Substitutions in a nanobody directed at an archaeal KEOPS subunit

The target was a subunit of the archaeal KEOPS complex, or possibly one domain of that subunit. All structures were computer models, and all binding outcomes were predicted from them rather than measured.

Target sequence: MKVKEVKAVIELKVPCPEVVFSSINPEIREPPTDRYTGKLKKDKGKVTFEFKAKDLVAFRAAINAYIRWVRSICEIYDIYLKEGLK

Starting nanobody (VHH) sequence: QVQLVESGGGLVQAGGSLRLSCAASGFISDDSIIAWYRQAPGKEREWVAAIRGGGDITRYADSVKGRFTISRDNAKNTVYLQMNSLKPEDTAVYYCNVAQFLNVPNVPQYWGQGTQVTVSA

Co-folded model of the target and the binder:
Amino acid sequence: MKVKEVKAVIELKVPCPEVVFSSINPEIREPPTDRYTGKLKKDKGKVTFEFKAKDLVAFRAAINAYIRWVRSICEIYDIYLKEGLK
Amino acid sequence: QVQLVESGGGLVQAGGSLRLSCAASGFISDDSIIAWYRQAPGKEREWVAAIRGGGDITRYADSVKGRFTISRDNAKNTVYLQMNSLKPEDTAVYYCNVAQFLNVPNVPQYWGQGTQVTVSA
Repeated sequence: MKVKEVKAVIELKVPCPEVVFSSINPEIREPPTDRYTGKLKKDKGKVTFEFKAKDLVAFRAAINAYIRWVRSICEIYDIYLKEGLK
Repeated sequence: QVQLVESGGGLVQAGGSLRLSCAASGFISDDSIIAWYRQAPGKEREWVAAIRGGGDITRYADSVKGRFTISRDNAKNTVYLQMNSLKPEDTAVYYCNVAQFLNVPNVPQYWGQGTQVTVSA
């Protein structure tokens, strides 16, 4: 018994949707494996991931990688916005 | 490719006001962060205030909240720092900075030459 396909739509409200999109979009369009595909969309105040994966392992790996990346970008951005440069 | 020129500094008595300008040349994205810093003699540079390139979010250091206002011209190429109720401890060279957020991790930064603000008792 196996999971045949995983589809997900993940909407993230972020302070910097343009920089998130520009930073991640080249990579998500060229995934390192054929076990998933993804698209990234930007809108005012948010980004949306659309994933399609062949199995749960591939899905979990993709989500972990990209959501962590978004968090890192936003954390860097918040530092500049709230505390400035040292 | 972004060049910044500050102006509007000078000598003012405590309780007075000054308006600093930062004129930018070149493109600044809506996600970029434009900030004012200051440095007094013998001290480290201190962040003062920041505004997003799109003008929608502002932030202030605790030491200037309620006294300073950062704003951006609708034409997007000039940022202002209105400084009210000035105190002698506000004496410093004030610098404009742009952190150009086009993509991470490359965040180029641009600095102006600074403008002197001196507040006398």

Residues are numbered sequentially along each chain, without an antibody numbering scheme. The target site comprised a loop (P15, C16), the helix following it (P17 to S23), the C-terminal helix (I73 to E83) and a short tail (G84, L85). The nanobody met it with all three CDRs and part of its framework. Each mutant was made from, and compared with, the best design so far, called the baseline. All substitutions were in the binder.

1. S32R/R59D/N103D/V104T lowered predicted affinity. The mutant could not be placed reliably on the target, so its contacts were unknown. In the baseline, S32 (CDR1) grazed target Y77 and R59 (CDR2) lay against target L81. In CDR3, N103 touched target S22 and S23, while V104 touched I73 and hydrogen-bonded to S23 through its backbone. New charges or a hydroxyl beside I73 may have been unfavorable, but the effects could not be separated.

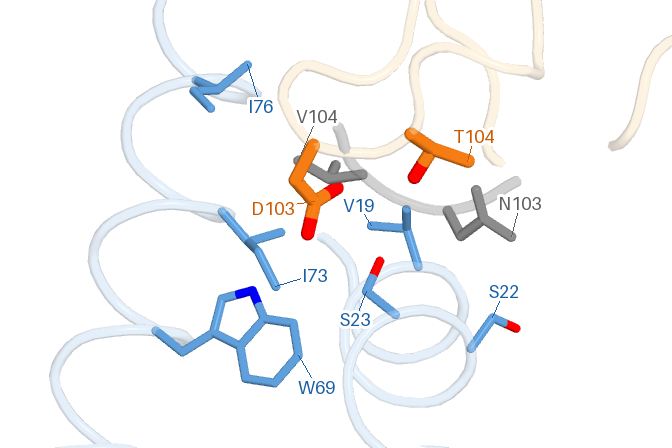
V104T and N103D superposed on the baseline pose near target S22, S23 and I73, with old side chains in gray, new ones in orange and target residues in blue. Throughout, dashed lines are the polar contacts of just the one model drawn; the text goes by what most predictions agree on, which may be fewer bonds.

2. I33W/L102T was predicted to destabilize the complex, and no dependable pose emerged. I33 (CDR1) had rested on a largely hydrophobic patch formed by target Y77, Y80 and L81, whereas L102 (CDR3) had only brushed target V19 and S22. Tryptophan may have been too bulky for the patch, although it was not tested alone.

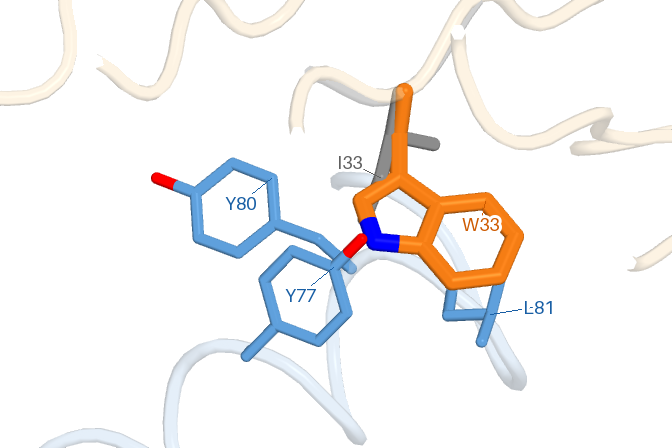
I33W superposed on the baseline pose, with target Y77, Y80 and L81.

3. The CDR3 mutant A99F/F101V was predicted to bind more weakly, with its position on the target unresolved. A99 had touched target Y80, and the F101 ring had lain among target V19, Y77 and Y80. Valine probably could not fill that space, and a ring at position 99 may have crowded Y80.

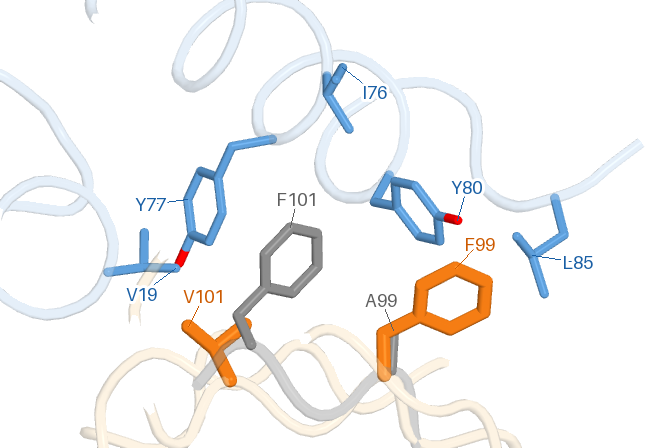
A99F and F101V superposed on the baseline pose, with target V19, Y77 and Y80.

4. With D31E in CDR1, predicted affinity was much higher. D31 had touched target C16 and E18 and hydrogen-bonded to the backbone of E18 and V19, while its own backbone bonded to target Y77. E31 kept all of this and added contact with P17 and V19. The first turn of a helix exposes backbone NH groups that suit a carboxylate, and the extra methylene probably let glutamate cap this helix more snugly. The gain came even though binder R59 now lay near the similarly charged target K82. This mutant became the baseline.

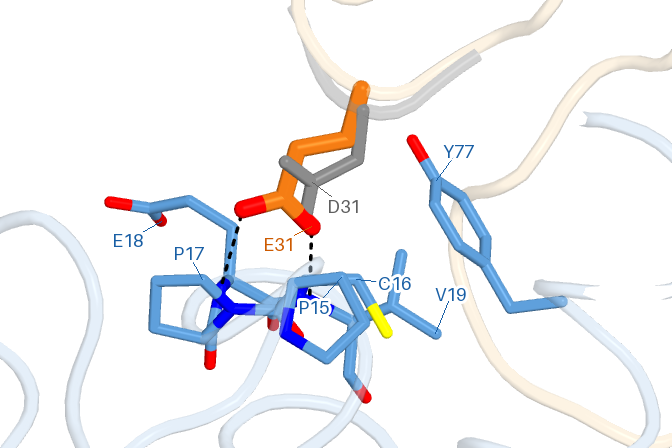
D31E beside target C16, P17, E18, V19 and Y77.

5. N103P had a strongly negative predicted effect. N103 had touched target S22 and S23, but proline reached only S22. The neighboring binder residue, V104, lost both its backbone hydrogen bond to S23 and its contact with target I73. Proline restricts backbone geometry and probably pulled this part of CDR3 out of position, a cost not offset by R59 moving away from target K82.

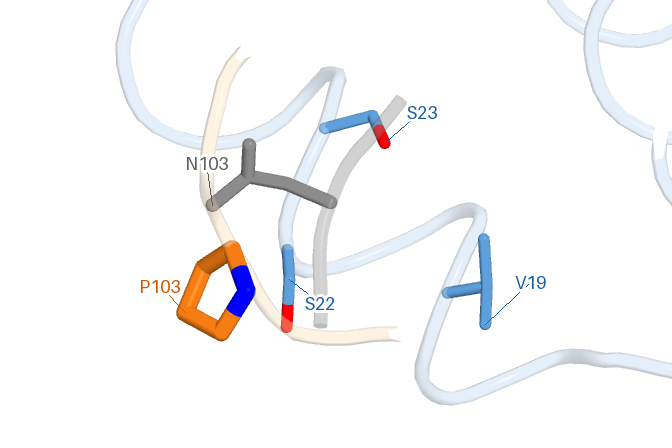
N103P with target V19, S22 and S23.

6. R59K left predicted affinity essentially unchanged and was not retained. Lysine lay against target L81 as arginine had, and its charge was no longer close to target K82. Either long side chain apparently served here, and the proximity of like charges seemed to cost little.

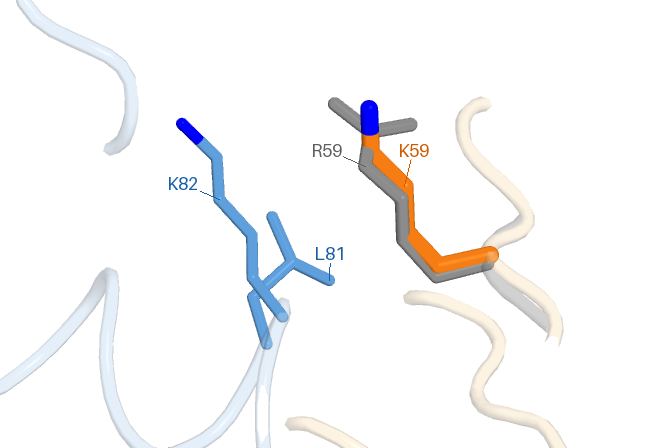
R59K with target L81 and K82.

7. For R52N in CDR2, predicted affinity was lower. R52 had hydrogen-bonded to target Y77 and to the backbone of target P15. Asparagine made neither bond and only skimmed Y77. Although it can donate hydrogen bonds, it was probably too short to bridge the loop and the C-terminal helix.

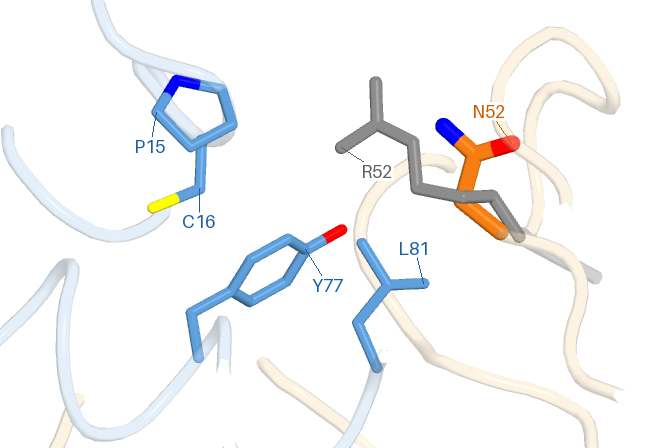
R52N with target P15, C16 and Y77.

8. E31D/I33V was predicted to bind much more weakly. Aspartate kept the hydrogen bonds at the helix start but lost contact with target P17. V33 still touched target Y77, Y80 and L81, while binder R52 lost its hydrogen bond to Y77. Reversing the substitution of mutant 4 could explain much of the decline, leaving the contribution of the smaller valine uncertain.

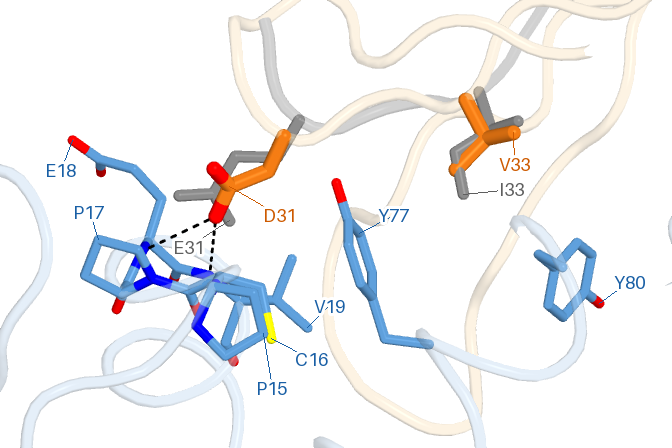
E31D and I33V with target P17, E18, V19, Y77 and Y80.

9. E31R/I33L was predicted to destabilize the complex severely, and modeling did not settle on a pose. Arginine cannot accept hydrogen bonds from the backbone NH groups of target E18 and V19 as E31 did, and a positive charge is poorly suited to the start of a helix. This seemed the likelier cause, though leucine also changed the shape presented to target Y77, Y80 and L81.

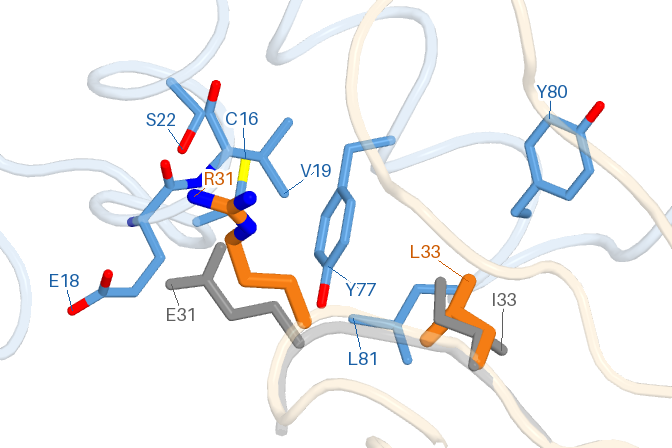
E31R and I33L superposed on the baseline pose, with target E18, V19, Y77, Y80 and L81.

10. Predicted affinity was far lower for I33Y/Q109L, which had no reliable placement. Q109 (CDR3) had hydrogen-bonded to target Y80 and touched L85, and a leucine side chain cannot form that bond. Tyrosine, like the earlier tryptophan, may have overfilled the space at position 33. Either substitution could have been responsible.

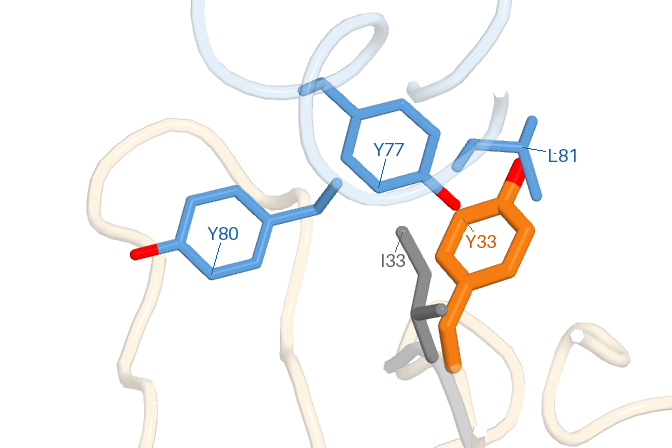
I33Y superposed on the baseline pose, with target Y77, Y80 and L81.

11. The predicted effect of E31R/N103P was strongly negative, and no trustworthy complex was obtained. The mutant lacked the carboxylate that had bonded to the backbone of target E18 and V19, and carried proline where N103 had met target S22 and S23. Because N103P had been very unfavorable alone, the result said little more about arginine.

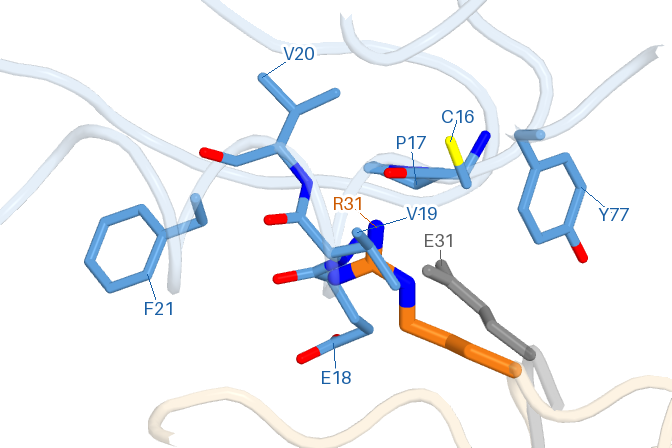
E31R superposed on the baseline pose, with target C16, P17, E18 and V19.

12. I33D/V104Q was predicted to bind far more weakly, and its binding mode remained undefined. I33 had covered target Y77, Y80 and L81, and V104 had touched target I73. Burying a charge and an amide against these surfaces would probably cost hydration without supplying good partners, although neither substitution was isolated.

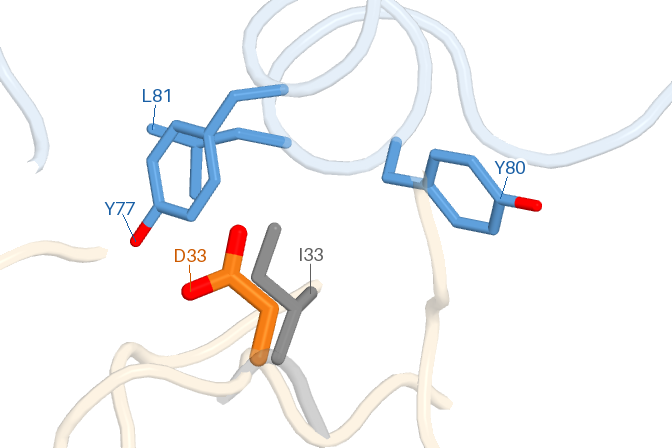
I33D superposed on the baseline pose, with target Y77, Y80 and L81.

13. L102I/P105R in CDR3 was predicted to stabilize the complex. Whereas L102 had made only glancing contact with target V19 and S22, I102 formed a backbone hydrogen bond to S22. Neither proline nor arginine at position 105 touched the target consistently. Elsewhere in the binder, V104 gained contact with S23 and framework W111 with L85, while A99 lost contact with Y80. These changes suggested a slight repositioning of the loop, attributable to either substitution or both. The pair was carried into the new baseline.

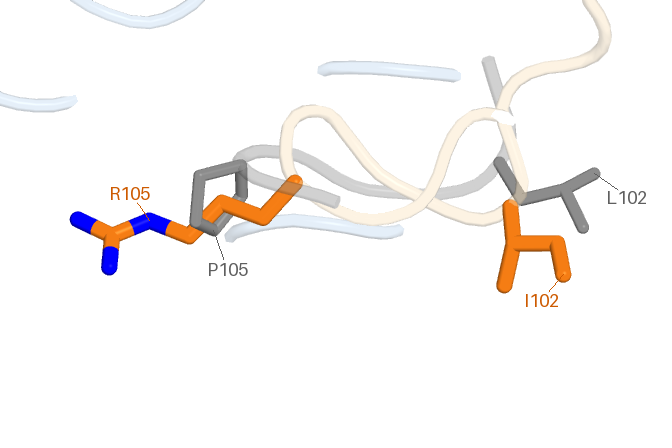
L102I and P105R, with no target residue close enough to be drawn.

14. I33M lowered predicted affinity. Methionine touched target Y77, Y80 and L81 just as isoleucine had, and the only other change was that binder R59 no longer lay near target K82. The contacts did not explain the decline, though the greater flexibility of methionine may have carried a cost.

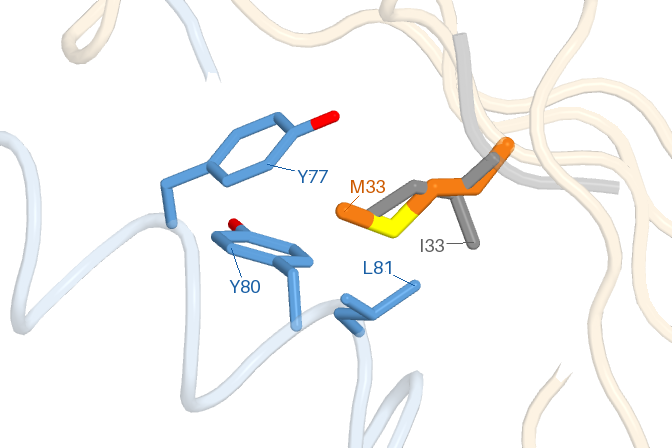
I33M with target Y77, Y80 and L81.

15. I33M/I57K/V104I/P108I was predicted to bind more tightly. V104 had touched target S23, I73 and I76, whereas I104 reached V19 and Y77 as well as I73 and I76, and kept the backbone hydrogen bond to S23. M33 retained the contacts of I33, K57 (CDR2) lay against target L81 as I57 had, and position 108 (CDR3) stayed clear of the target. Binder R52 gained contact with L81. Target L85 exchanged contacts with binder Y37 and W111 for ones with A99 and V107, and V107 left Y80. Better filling of the hydrophobic groove between the helices by I104 was a plausible explanation, but it was not isolated. All four substitutions entered the baseline, including I33M, which had been unfavorable alone.

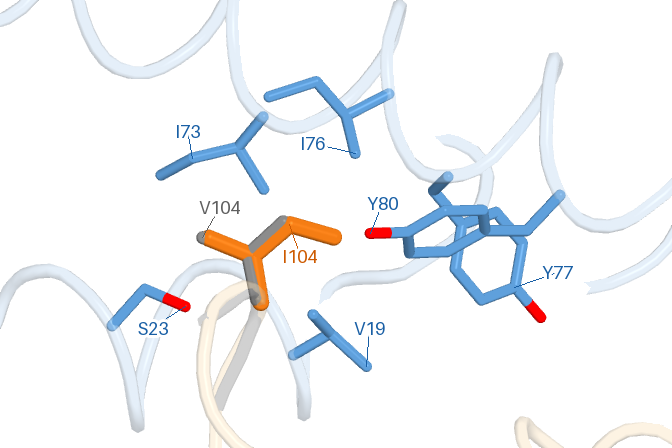
V104I with target V19, S23, I73, I76 and Y77.

16. With N103H/I104M, predicted affinity was much lower. The nanobody adopted a different pose, in which H103 had no stable target contact in place of S22 and S23. M104 lay against the terminal target residue K86, away from the groove formed by V19, I73, I76 and Y77. Hydrophobicity at position 104 was thus not sufficient, at least with histidine beside it.

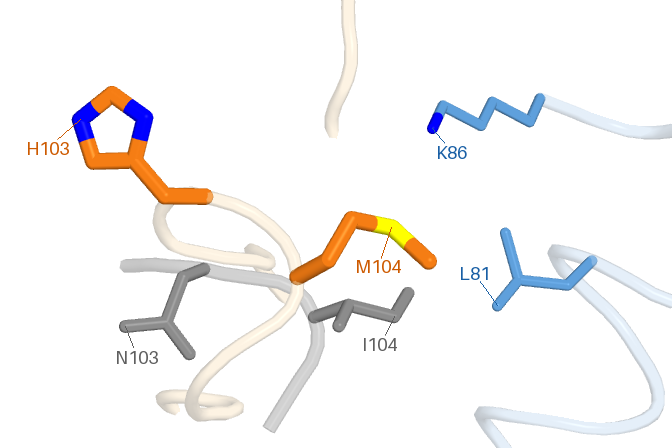
N103H and I104M near target L81 and K86, with the baseline binder superposed on the mutant's pose.

17. N103F/I104P was predicted to destabilize the complex greatly, and the models gave no credible pose. Phenylalanine put a large ring where N103 had met the small target residues S22 and S23. Proline lacks a backbone NH, so it may have removed the hydrogen bond from position 104 to S23, besides offering less bulk to the groove.

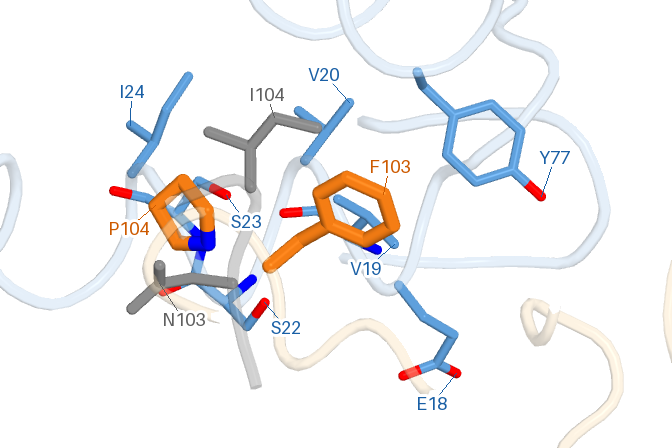
N103F and I104P superposed on the baseline pose, with target V19, S22, S23 and Y77.

18. R52K/F101K had a large negative predicted effect, leaving the pose undetermined. Lysine at position 52 preserved the charge but not the guanidinium group that had bonded to target P15 and Y77. At position 101 it put a charge where an aromatic ring had fitted among target V19, Y77 and Y80. Both changes were plausible liabilities, and their shares were unknown.

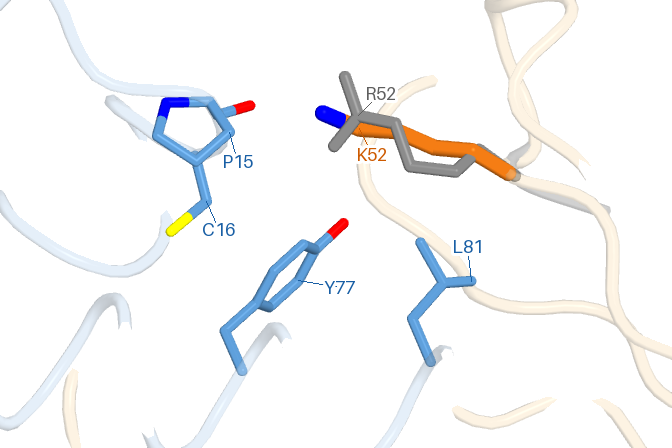
R52K superposed on the baseline pose, with target P15, Y77 and L81.

Mutant 15 was the best design overall, with much higher predicted affinity than the starting nanobody and a confidently modeled interface. It carried D31E/I33M/I57K/L102I/V104I/P105R/P108I.

Final sequence: QVQLVESGGGLVQAGGSLRLSCAASGFISDESMIAWYRQAPGKEREWVAAIRGGGDKTRYADSVKGRFTISRDNAKNTVYLQMNSLKPEDTAVYYCNVAQFINIRNVIQYWGQGTQVTVSA

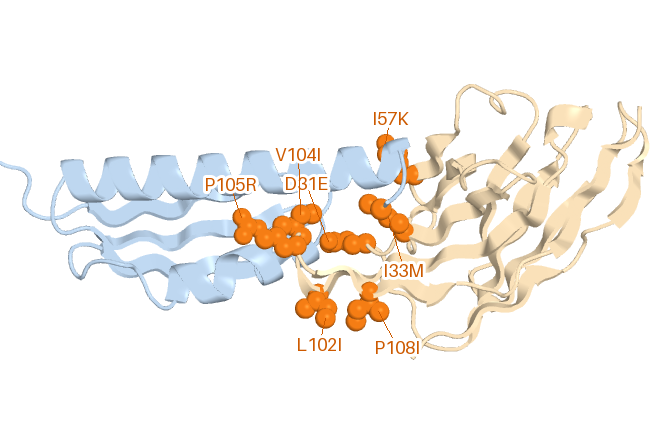
The final complex, with the target in pale blue, the binder in pale orange and side chains that differ from the start as orange spheres.

The predictions favored polar anchors around a hydrophobic center. The clearest preference was for glutamate at binder position 31, capping the target helix at E18 and V19. Arginine at 52 was favored for bridging target P15 and Y77, and asparagine at 103 for a CDR3 conformation that allowed backbone hydrogen bonds to target S22 and S23. In the center, the best designs kept phenylalanine at 101 among target V19, Y77 and Y80, and a branched aliphatic residue at 104 beside I73 and I76. Position 33 presented isoleucine or methionine to Y77, Y80 and L81, with isoleucine preferred in the direct comparison. Positions 57 and 59 appeared more tolerant, each accommodating lysine against L81, while framework Y37 and W47 held the target's C-terminal end.

The predictions disfavored shorter side chains at 31 and 52 and proline at 103. Less certainly, because they occurred only in combinations, they also argued against arginine at 31, aromatic or acidic residues at 33, small or charged residues at 101, and polar residues or proline at 104.